A phenylalanine in a surface loop sits at the middle of this site on an acyl-CoA transferase from Gammaproteobacteria, with prolines beside it and helices on either flank. The starting design is a helical minibinder of 63 residues. All structures and changes in binding here come from computation, not measurement.

Target: MVLLLVPFSAVVFAQTDDPLLSENANGYVARILSDSPDEVANALERVEKLYTEGKLPQGANPIAIILHGPEVEIFFKDNYDEYKRIVDLAARLSAFGLVDVRVCETQSGIMGRSRTSIHSFIGTVPFGPTAVKRLLDQQNYVYF

Starting binder: MEEEIVRIFEEYFDFDPDWLIYIIKNINSPEVKEALIRDAEEYLEEHPDDEAFRALLRILRRL

Modelled complex:
């Protein structure tokens, strides 16, 4: 109760090009192109940078990062040594409530992997593109 | 294949159309296909006029 702040003045319609200041957005989803581990790392690093610069909106939903292509392999448990830097960063940011990283079950299933092959802190979605479209169209997310 | 449908889906999601073709060619589990169909149908209950999801359903039902 001592920490109850009324954030009404933080709800301001966006007047800038900063995508995280959009007043009409309930959240943000990273744009991850298929088969691009570097884009996953870049998205996570961008969130970390925004956090350290004090630019993440207070009370905002975690940044959604939905992996749909072969890059889902980053988060298979047995690939940890190959992707240690990316996985460790994702784990830290998830623990701070800054990102919500999810993996496409369709892609993982085609690769012969189930939920048990994926790190426990990583969520899953049935199909990456529909999960992204629901965020954009039903939950009023915008691209990060 | 349904190249026009994939182009519509690509314009909407900004994703690689070759990936969608790969997925369509490699779905070989009835459980995965049913989950995708159910997921698309649930979306269309709230957005019945969405052309991309209608196209996706048409493709999935042919598999």
């Amino acid at each position: 109760m001592v920490l109850l702040l009324v954030p009404f003045s933080a709800v301001v319609f966006a007047q800038t090009d900063d995508p995280l200041l959009s007043e009409n957005a309930n959240g943000y989803v990273a744009r991850i192109l298929s088969d691009s581990p570097d884009e996953v790392a870049n998205a996570l690093e961008r969130v970390e940078k925004l956090y350290t610069e004090g630019k993440l909106p207070q009370g905002a939903n975690p940044i959604a990062i939905i992996l749909h292509g072969p890059e889902v392999e980053i988060f298979f448990k047995d690939n940890y040594d190959e992707y240690k830097r990316i996985v460790d960063l994702a784990a830290r940011l998830s623990a701070f409530g800054l990102v919500d990283v999810r993996v496409c079950e369709t892609q993982s299933g085609i690769m012969g992997r189930s939920r048990t092959s994926i790190h426990s802190f990583i969520g899953t979605v049935p199909f990456g593109p529909t999960a992204v479209k629901r965020l954009l169209d039903q939950q009023n997310y915008v691209y990060f | 294949m349904e190249e026009e449908i994939v182009r519509i889906f690509e314009e909407y999601f900004d994703f690689d159309p070759d990936w969608l073709i790969y997925i369509i060619k490699n779905i070989n589990s009835p459980e995965v296909k049913e989950a995708l169909i159910r997921d698309a149908e649930e979306y269309l209950e709230e957005h019945p006029d969405d052309e991309a999801f209608r196209a996706l359903l048409r493709i999935l039902r042919r598999l």

That phenylalanine is target F127, initially surrounded by binder F9, W19, L20, L36 and L56. Every edit is to the binder, and each variant is built on and compared with the baseline, the best design so far.

## Variant 1

The edits are D14→S/Y43→E. Loop residue D14 forms a salt bridge with target R31, while Y43 in helix 3 lies against target R134 and Q138. The predicted effect is a looser hold, and no reliable pose emerges. Glutamate near an arginine sounds attractive, but may not repay the loss of a ring and an existing salt bridge.

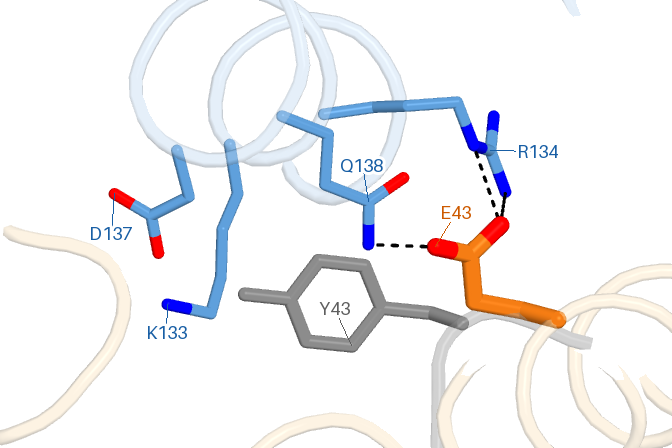
Y43→E near target R134 and Q138, with the old side chain gray, the new one orange and target residues blue. Here and below, any dashes link polar atoms that lie close in one sampled model; a bond that most other predictions lack is treated as absent in the text.

## Variant 2

In Y12→E/Y22→D/F53→Y/L56→A, the original Y12 grazes target K133 and Y22 meets target I110. From helix 4, F53 covers target T130 and K133, and L56 reaches target F127. The set likely makes a looser binder. Its placement is uncertain, plausibly because so much nonpolar surface disappears at once.

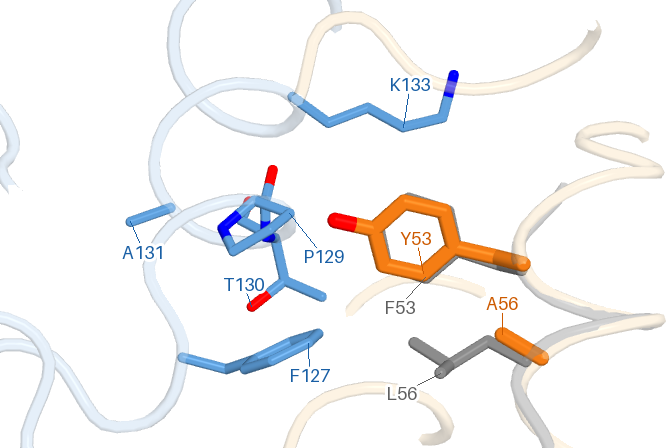
F53→Y and L56→A laid onto the earlier pose, near target F127, T130 and K133.

## Variant 3

F13→L/L36→F replaces a loop ring touching target P129 and K133, and a helix 3 leucine touching target T106 and F127. Basically, this reduces predicted binding. There is no dependable pose to inspect, though phenylalanine may be too bulky for the leucine's place.

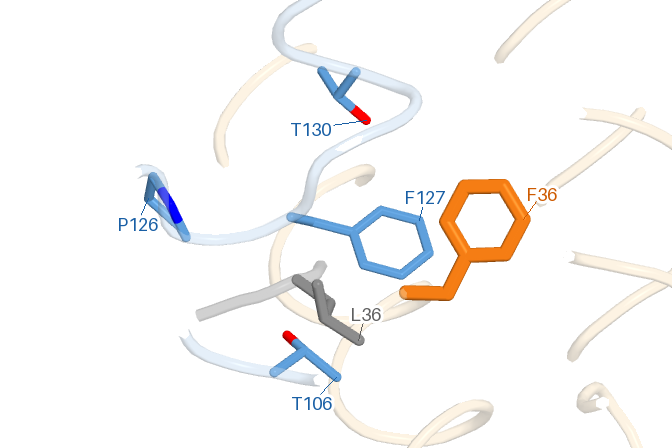
L36→F beside target T106, P126, F127 and T130.

## Variant 4

Y22→R/I27→V edits two neighbors of target I110: Y22 rests on it from helix 2, and loop residue I27 just brushes it. The pair renders the binder less potent in the prediction, with no settled pose. Arginine may cover that hydrophobic side chain less well than a ring does.

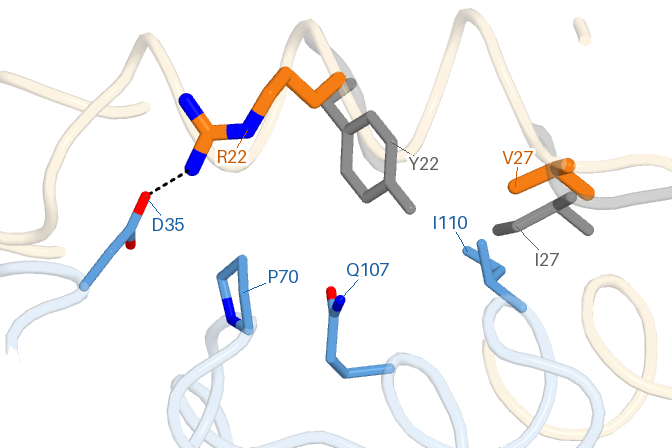
Y22→R and I27→V near target Q107 and I110.

## Variant 5

D14→S/D16→E changes the loop's salt bridge partner for target R31 and an aspartate with no lasting contact. I read the prediction as a loss for binding, so the start remains the baseline. The pose is unresolved. Losing the bridge could matter, but D14→S has not been tried alone.

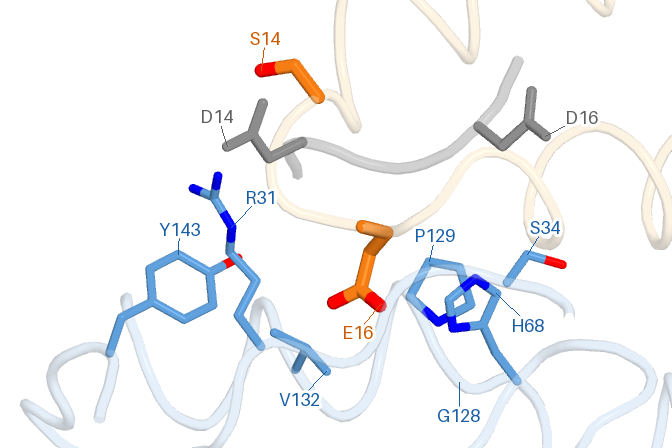
D14→S and D16→E laid onto the earlier pose, near target R31, H68 and P129.

## Variant 6

Next is F13→Y/E31→M. F13 lies against target P129 and K133, while E31 in helix 3 has no steady partner. Predicted affinity increases greatly, and both edits enter the baseline.

The pose shifts. Y13 contacts target F127 and P129 and hydrogen-bonds to target T130, while M31 settles against target G109, G112 and S114. Binder F15 and I23 also reach target F127, and the bridge to target R31 is lost. Tyrosine adds a hydroxyl without giving up the ring, and flexible methionine suits a glycine-rich surface, so either edit could contribute.

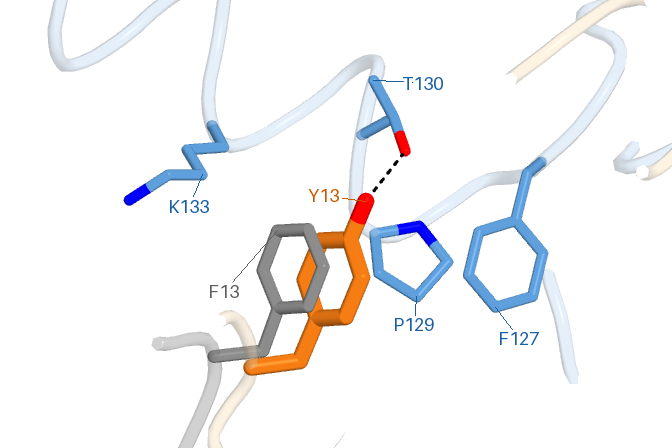
F13→Y near target F127, P129 and T130, with the old binder laid onto the new pose.

## Variant 7

The change is N26→V/R38→N. N26 in helix 2 touches target I110, and R38 in helix 3 pairs with target E105 while leaning on target P126. The modelled hold is far looser, with no trustworthy pose. Short, neutral asparagine cannot replace that salt bridge, which may explain part of the drop.

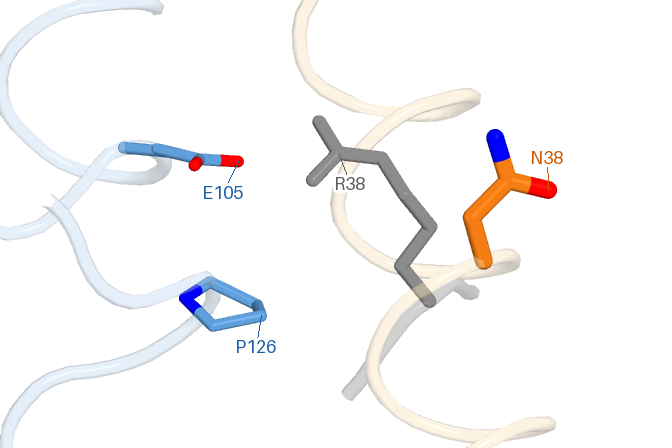
R38→N laid onto the earlier pose, beside target E105 and P126.

## Variant 8

Y13→D/F15→T removes the loop rings covering target F127 and P129, including the hydroxyl bonded to target T130. This likely makes a much looser binder. In a shifted pose, D13 makes a backbone hydrogen bond with target R31, and T15 retains only target P129. Small polar residues probably cover this nonpolar patch poorly.

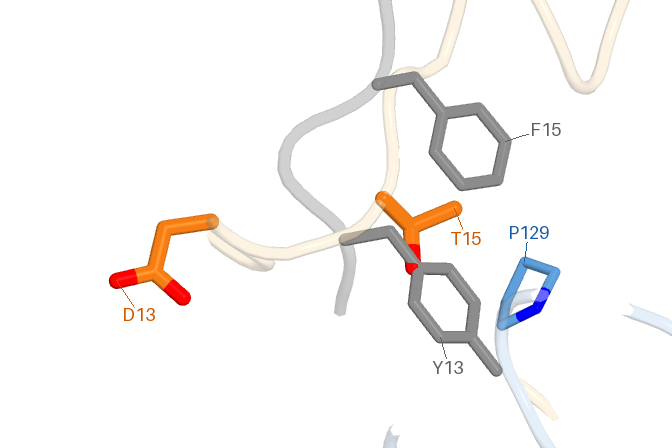
Y13→D and F15→T near target P129, with the old binder laid onto the new pose.

## Variant 9

Now take Y12→I/W19→E. Y12 in helix 1 skims target K133. W19 in helix 2 lies against target H68, F127 and P129, hydrogen-bonding to target Q107 and the H68 backbone. What the pair does is boost predicted binding, and both edits carry forward.

I12 now rests against target K133, presumably along its hydrocarbon stem, and E19 hydrogen-bonds to target H68. Binder Y13 also gains packing against target T130. The credit cannot be divided, but the well-connected tryptophan is evidently replaceable.

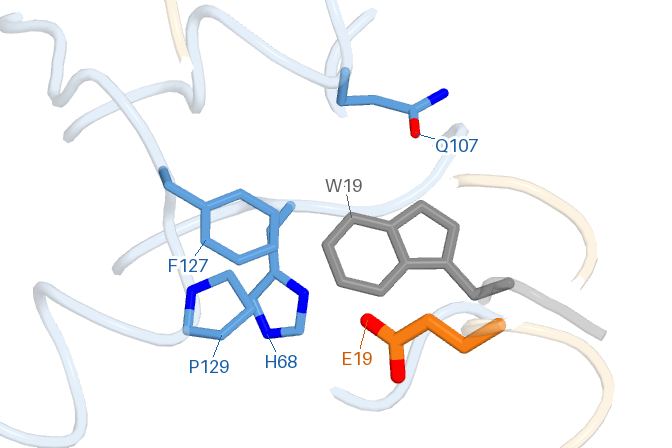
W19→E among target H68, Q107, F127 and P129.

## Variant 10

F15→W/E19→I/A35→W/D39→V spans the interface. F15 touches target F127 and P129, and E19 bonds to target H68. In helix 3, A35 meets target E105 and T106, while D39 contacts target P126 and F127 and hydrogen-bonds to target T130. The edits render the binder far less potent in the model. It adopts a different pose in which none of the new residues keeps steady contact, possibly because the tryptophans cannot fit the old arrangement.

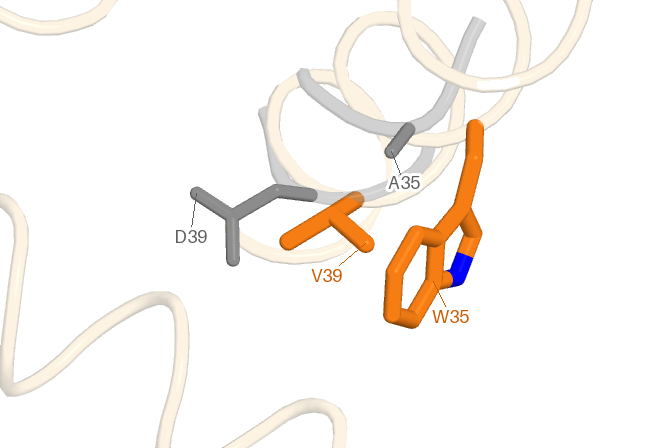
D39→V and A35→W, with the old binder laid onto the new pose.

## Variant 11

E19→F/A35→P replaces the hydrogen bond partner of target H68 and the alanine against target E105 and T106. As I see the prediction, it is roughly a non-event, and the baseline stays. F19 only brushes target H68, Q107 and P129. P35 keeps alanine's contacts and adds target P126. Proline usually strains a helix, but its compactness may suit this spot.

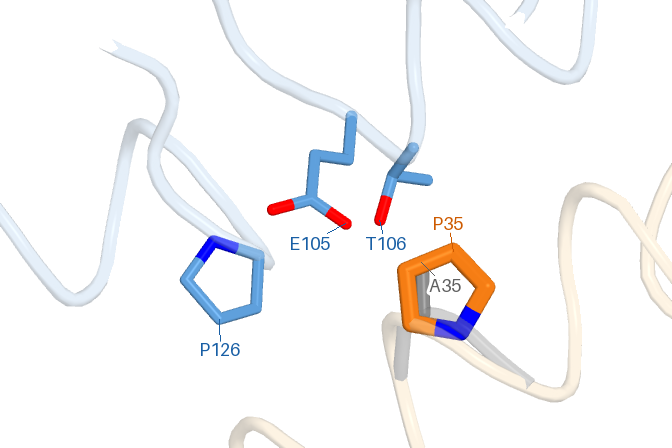
A35→P beside target E105, T106 and P126.

## Variant 12

F15→V/D39→I exchanges the ring on target F127 and P129, and the aspartate bonded to target T130. Computed affinity decreases sharply. V15 keeps only target F127, and I39 touches target P126 and F127 but loses T130. Binder F9 and Y13 also leave target F127. The missing hydrogen bond and thinner packing are both plausible causes.

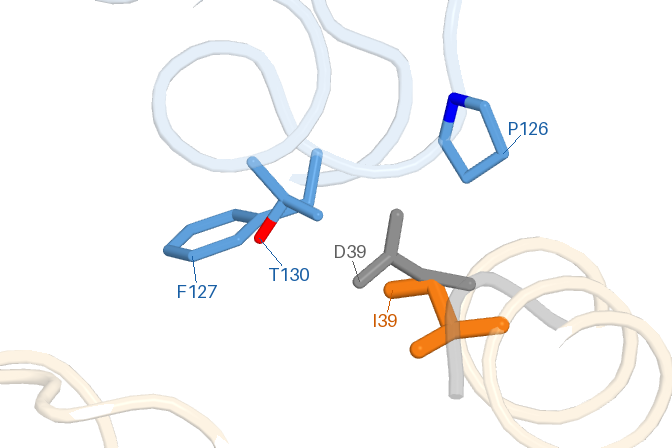
D39→I beside target P126, F127 and T130.

## Variant 13

F15→Y/D39→N edits the same contacts around target F127 and T130 more conservatively. The expected hold is far looser. N39 still hydrogen-bonds to target T130 but loses target P126, and Y15 scarcely reaches target F127 and P129. Keeping that bond is apparently not enough, and aspartate's charge or the loop's fit may matter too.

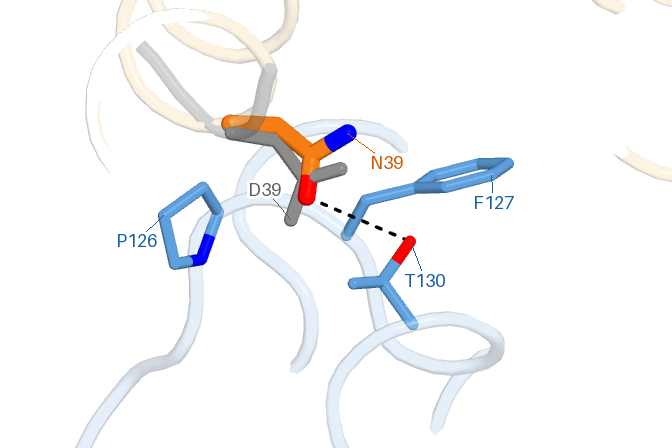
D39→N beside target P126, F127 and T130.

## Variant 14

E19→H/E46→K replaces the glutamate bonded to target H68 and a helix 3 glutamate paired with target R134. This likely gives a much looser binder, and no clear pose forms. Lysine would turn attraction to the arginine into repulsion, although the histidine's share is unknown.

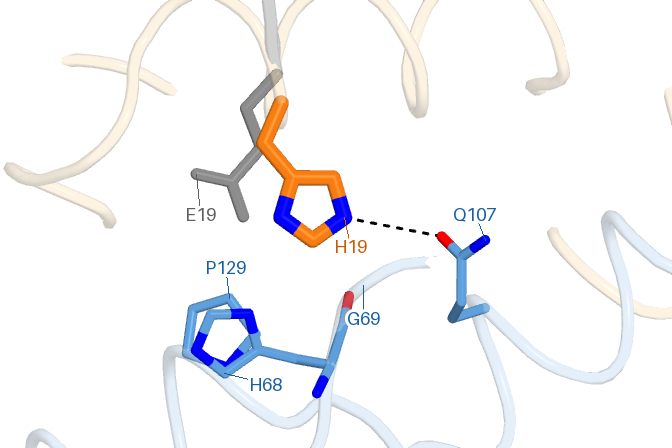
E19→H near target H68, Q107 and P129.

## Variant 15

V32→I/A35→V slightly enlarges helix 3 residues facing target I110 (V32) and target E105 and T106 (A35). Basically, predicted binding falls steeply, leaving the placement uncertain. Since a variant with proline at 35 is tolerated, valine's branching may matter more than added size, but I32 could also crowd the interface.

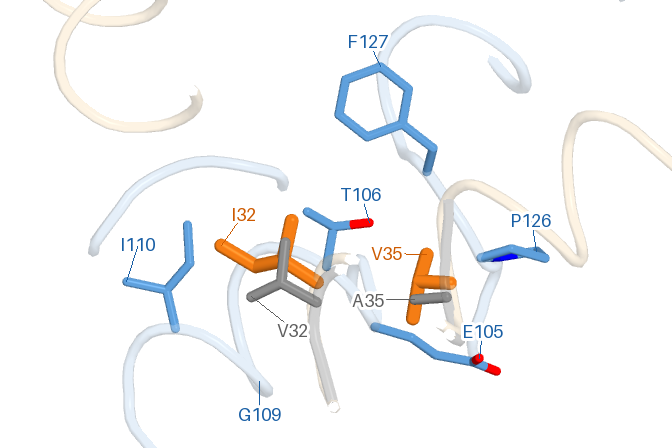
A35→V and V32→I laid onto the earlier pose, near target E105, T106 and I110.

## Variant 16

I12→Q/D39→H alters the contact with target K133 and the aspartate nestled against target P126, F127 and T130. The pair renders the binder much less potent in the calculation. No credible pose results, perhaps because a histidine ring cannot reproduce aspartate's fit and charge.

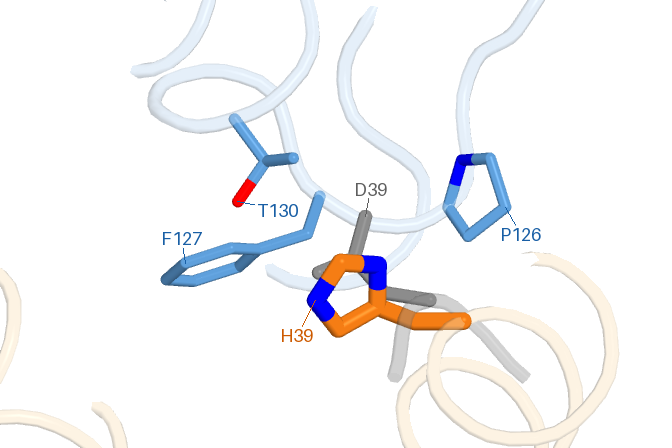
D39→H beside target P126, F127 and T130.

## Variant 17

Here the edits are V6→A/F15→L/E19→F/H47→D. V6 in helix 1 has no stable target contact, and F15 covers target F127 and P129. E19 and loop residue H47 hydrogen-bond to target H68 and Q138, respectively. I read this as a predicted gain, and all four edits join the baseline.

L15 keeps target P129, F19 rests against target H68, D47 grazes target Q138, and A6 stays out of contact. Elsewhere, binder Y22 gains packing with target Q107, and binder I23 with target T106. The edited residues' own contacts hardly explain the gain, but helix 2 may sit better.

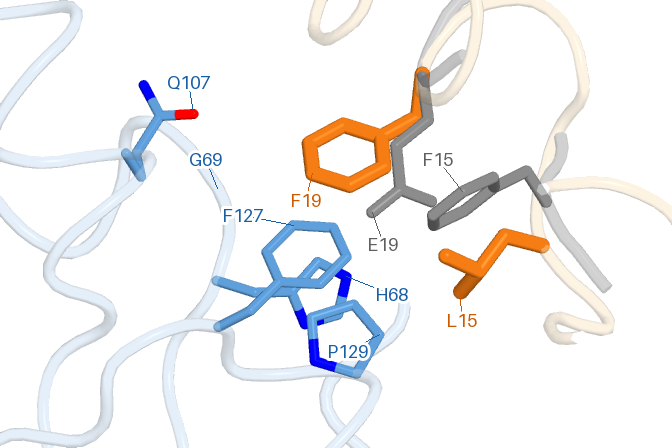
E19→F and F15→L near target H68, F127 and P129.

## Variant 18

I12→L/I23→R/D39→G/F53→E touches every helix. I12 meets target K133, I23 lies against target T106 and F127, and D39 and F53 both contact target T130. Predicted affinity decreases greatly, with no reliable pose. Putting charges into packed positions while deleting the aspartate side chain probably disrupts the center of the interface.

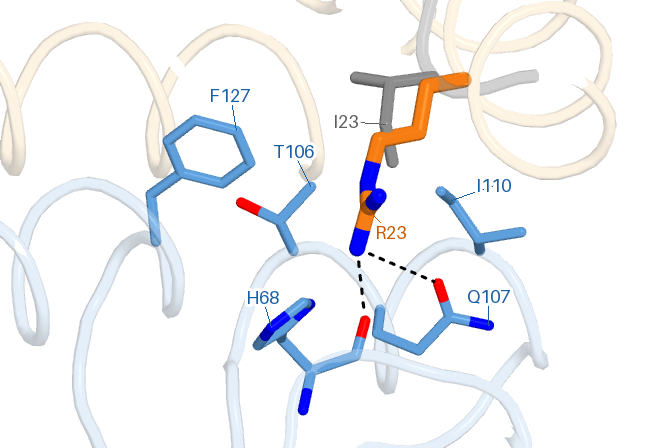
I23→R near target T106, I110 and F127.

## What the target wants

The overall best is variant 17, which has a confidently modelled interface and is predicted to bind far better than the start. It carries V6→A/Y12→I/F13→Y/F15→L/W19→F/E31→M/H47→D.

Final binder: MEEEIARIFEEIYDLDPDFLIYIIKNINSPMVKEALIRDAEEYLEEDPDDEAFRALLRILRRL

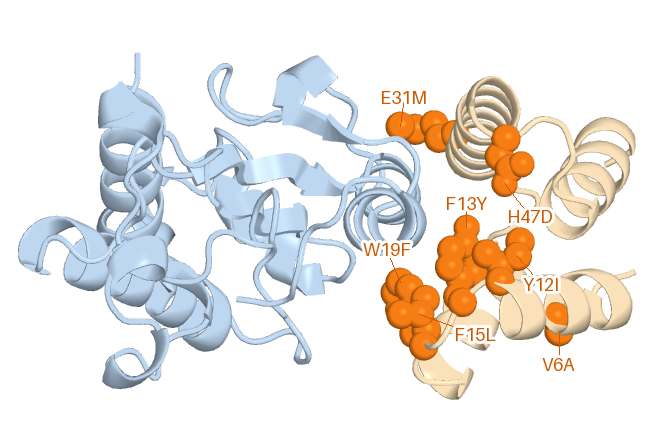
The final complex, with the target pale blue, the binder pale orange and side chains that differ from the start as orange spheres.

Every variant combines edits, so preferences at single positions are inferences. The predictions favor hydrophobic cover for target F127, P129 and T106, supplied by binder Y13, L15, I23 and L36. Within that cover, they favor tyrosine at 13 and aspartate at 39, both hydrogen-bonded to target T130, with binder F53 alongside.

Around the center, they favor binder M31 against target G109 and S114, binder Y22 over target Q107 and I110, and binder I12 and Y43 along target K133. Charges do best when complementary, with binder R38 facing target E105 and binder E46 near target R134. Binder position 19, beside target H68, is more flexible, with both glutamate and phenylalanine appearing in improved designs.

The predictions argue against replacing binder D39, putting small polar residues at 13 and 15, placing bulky or branched residues at 35, or adding charge where the binder covers nonpolar target surface.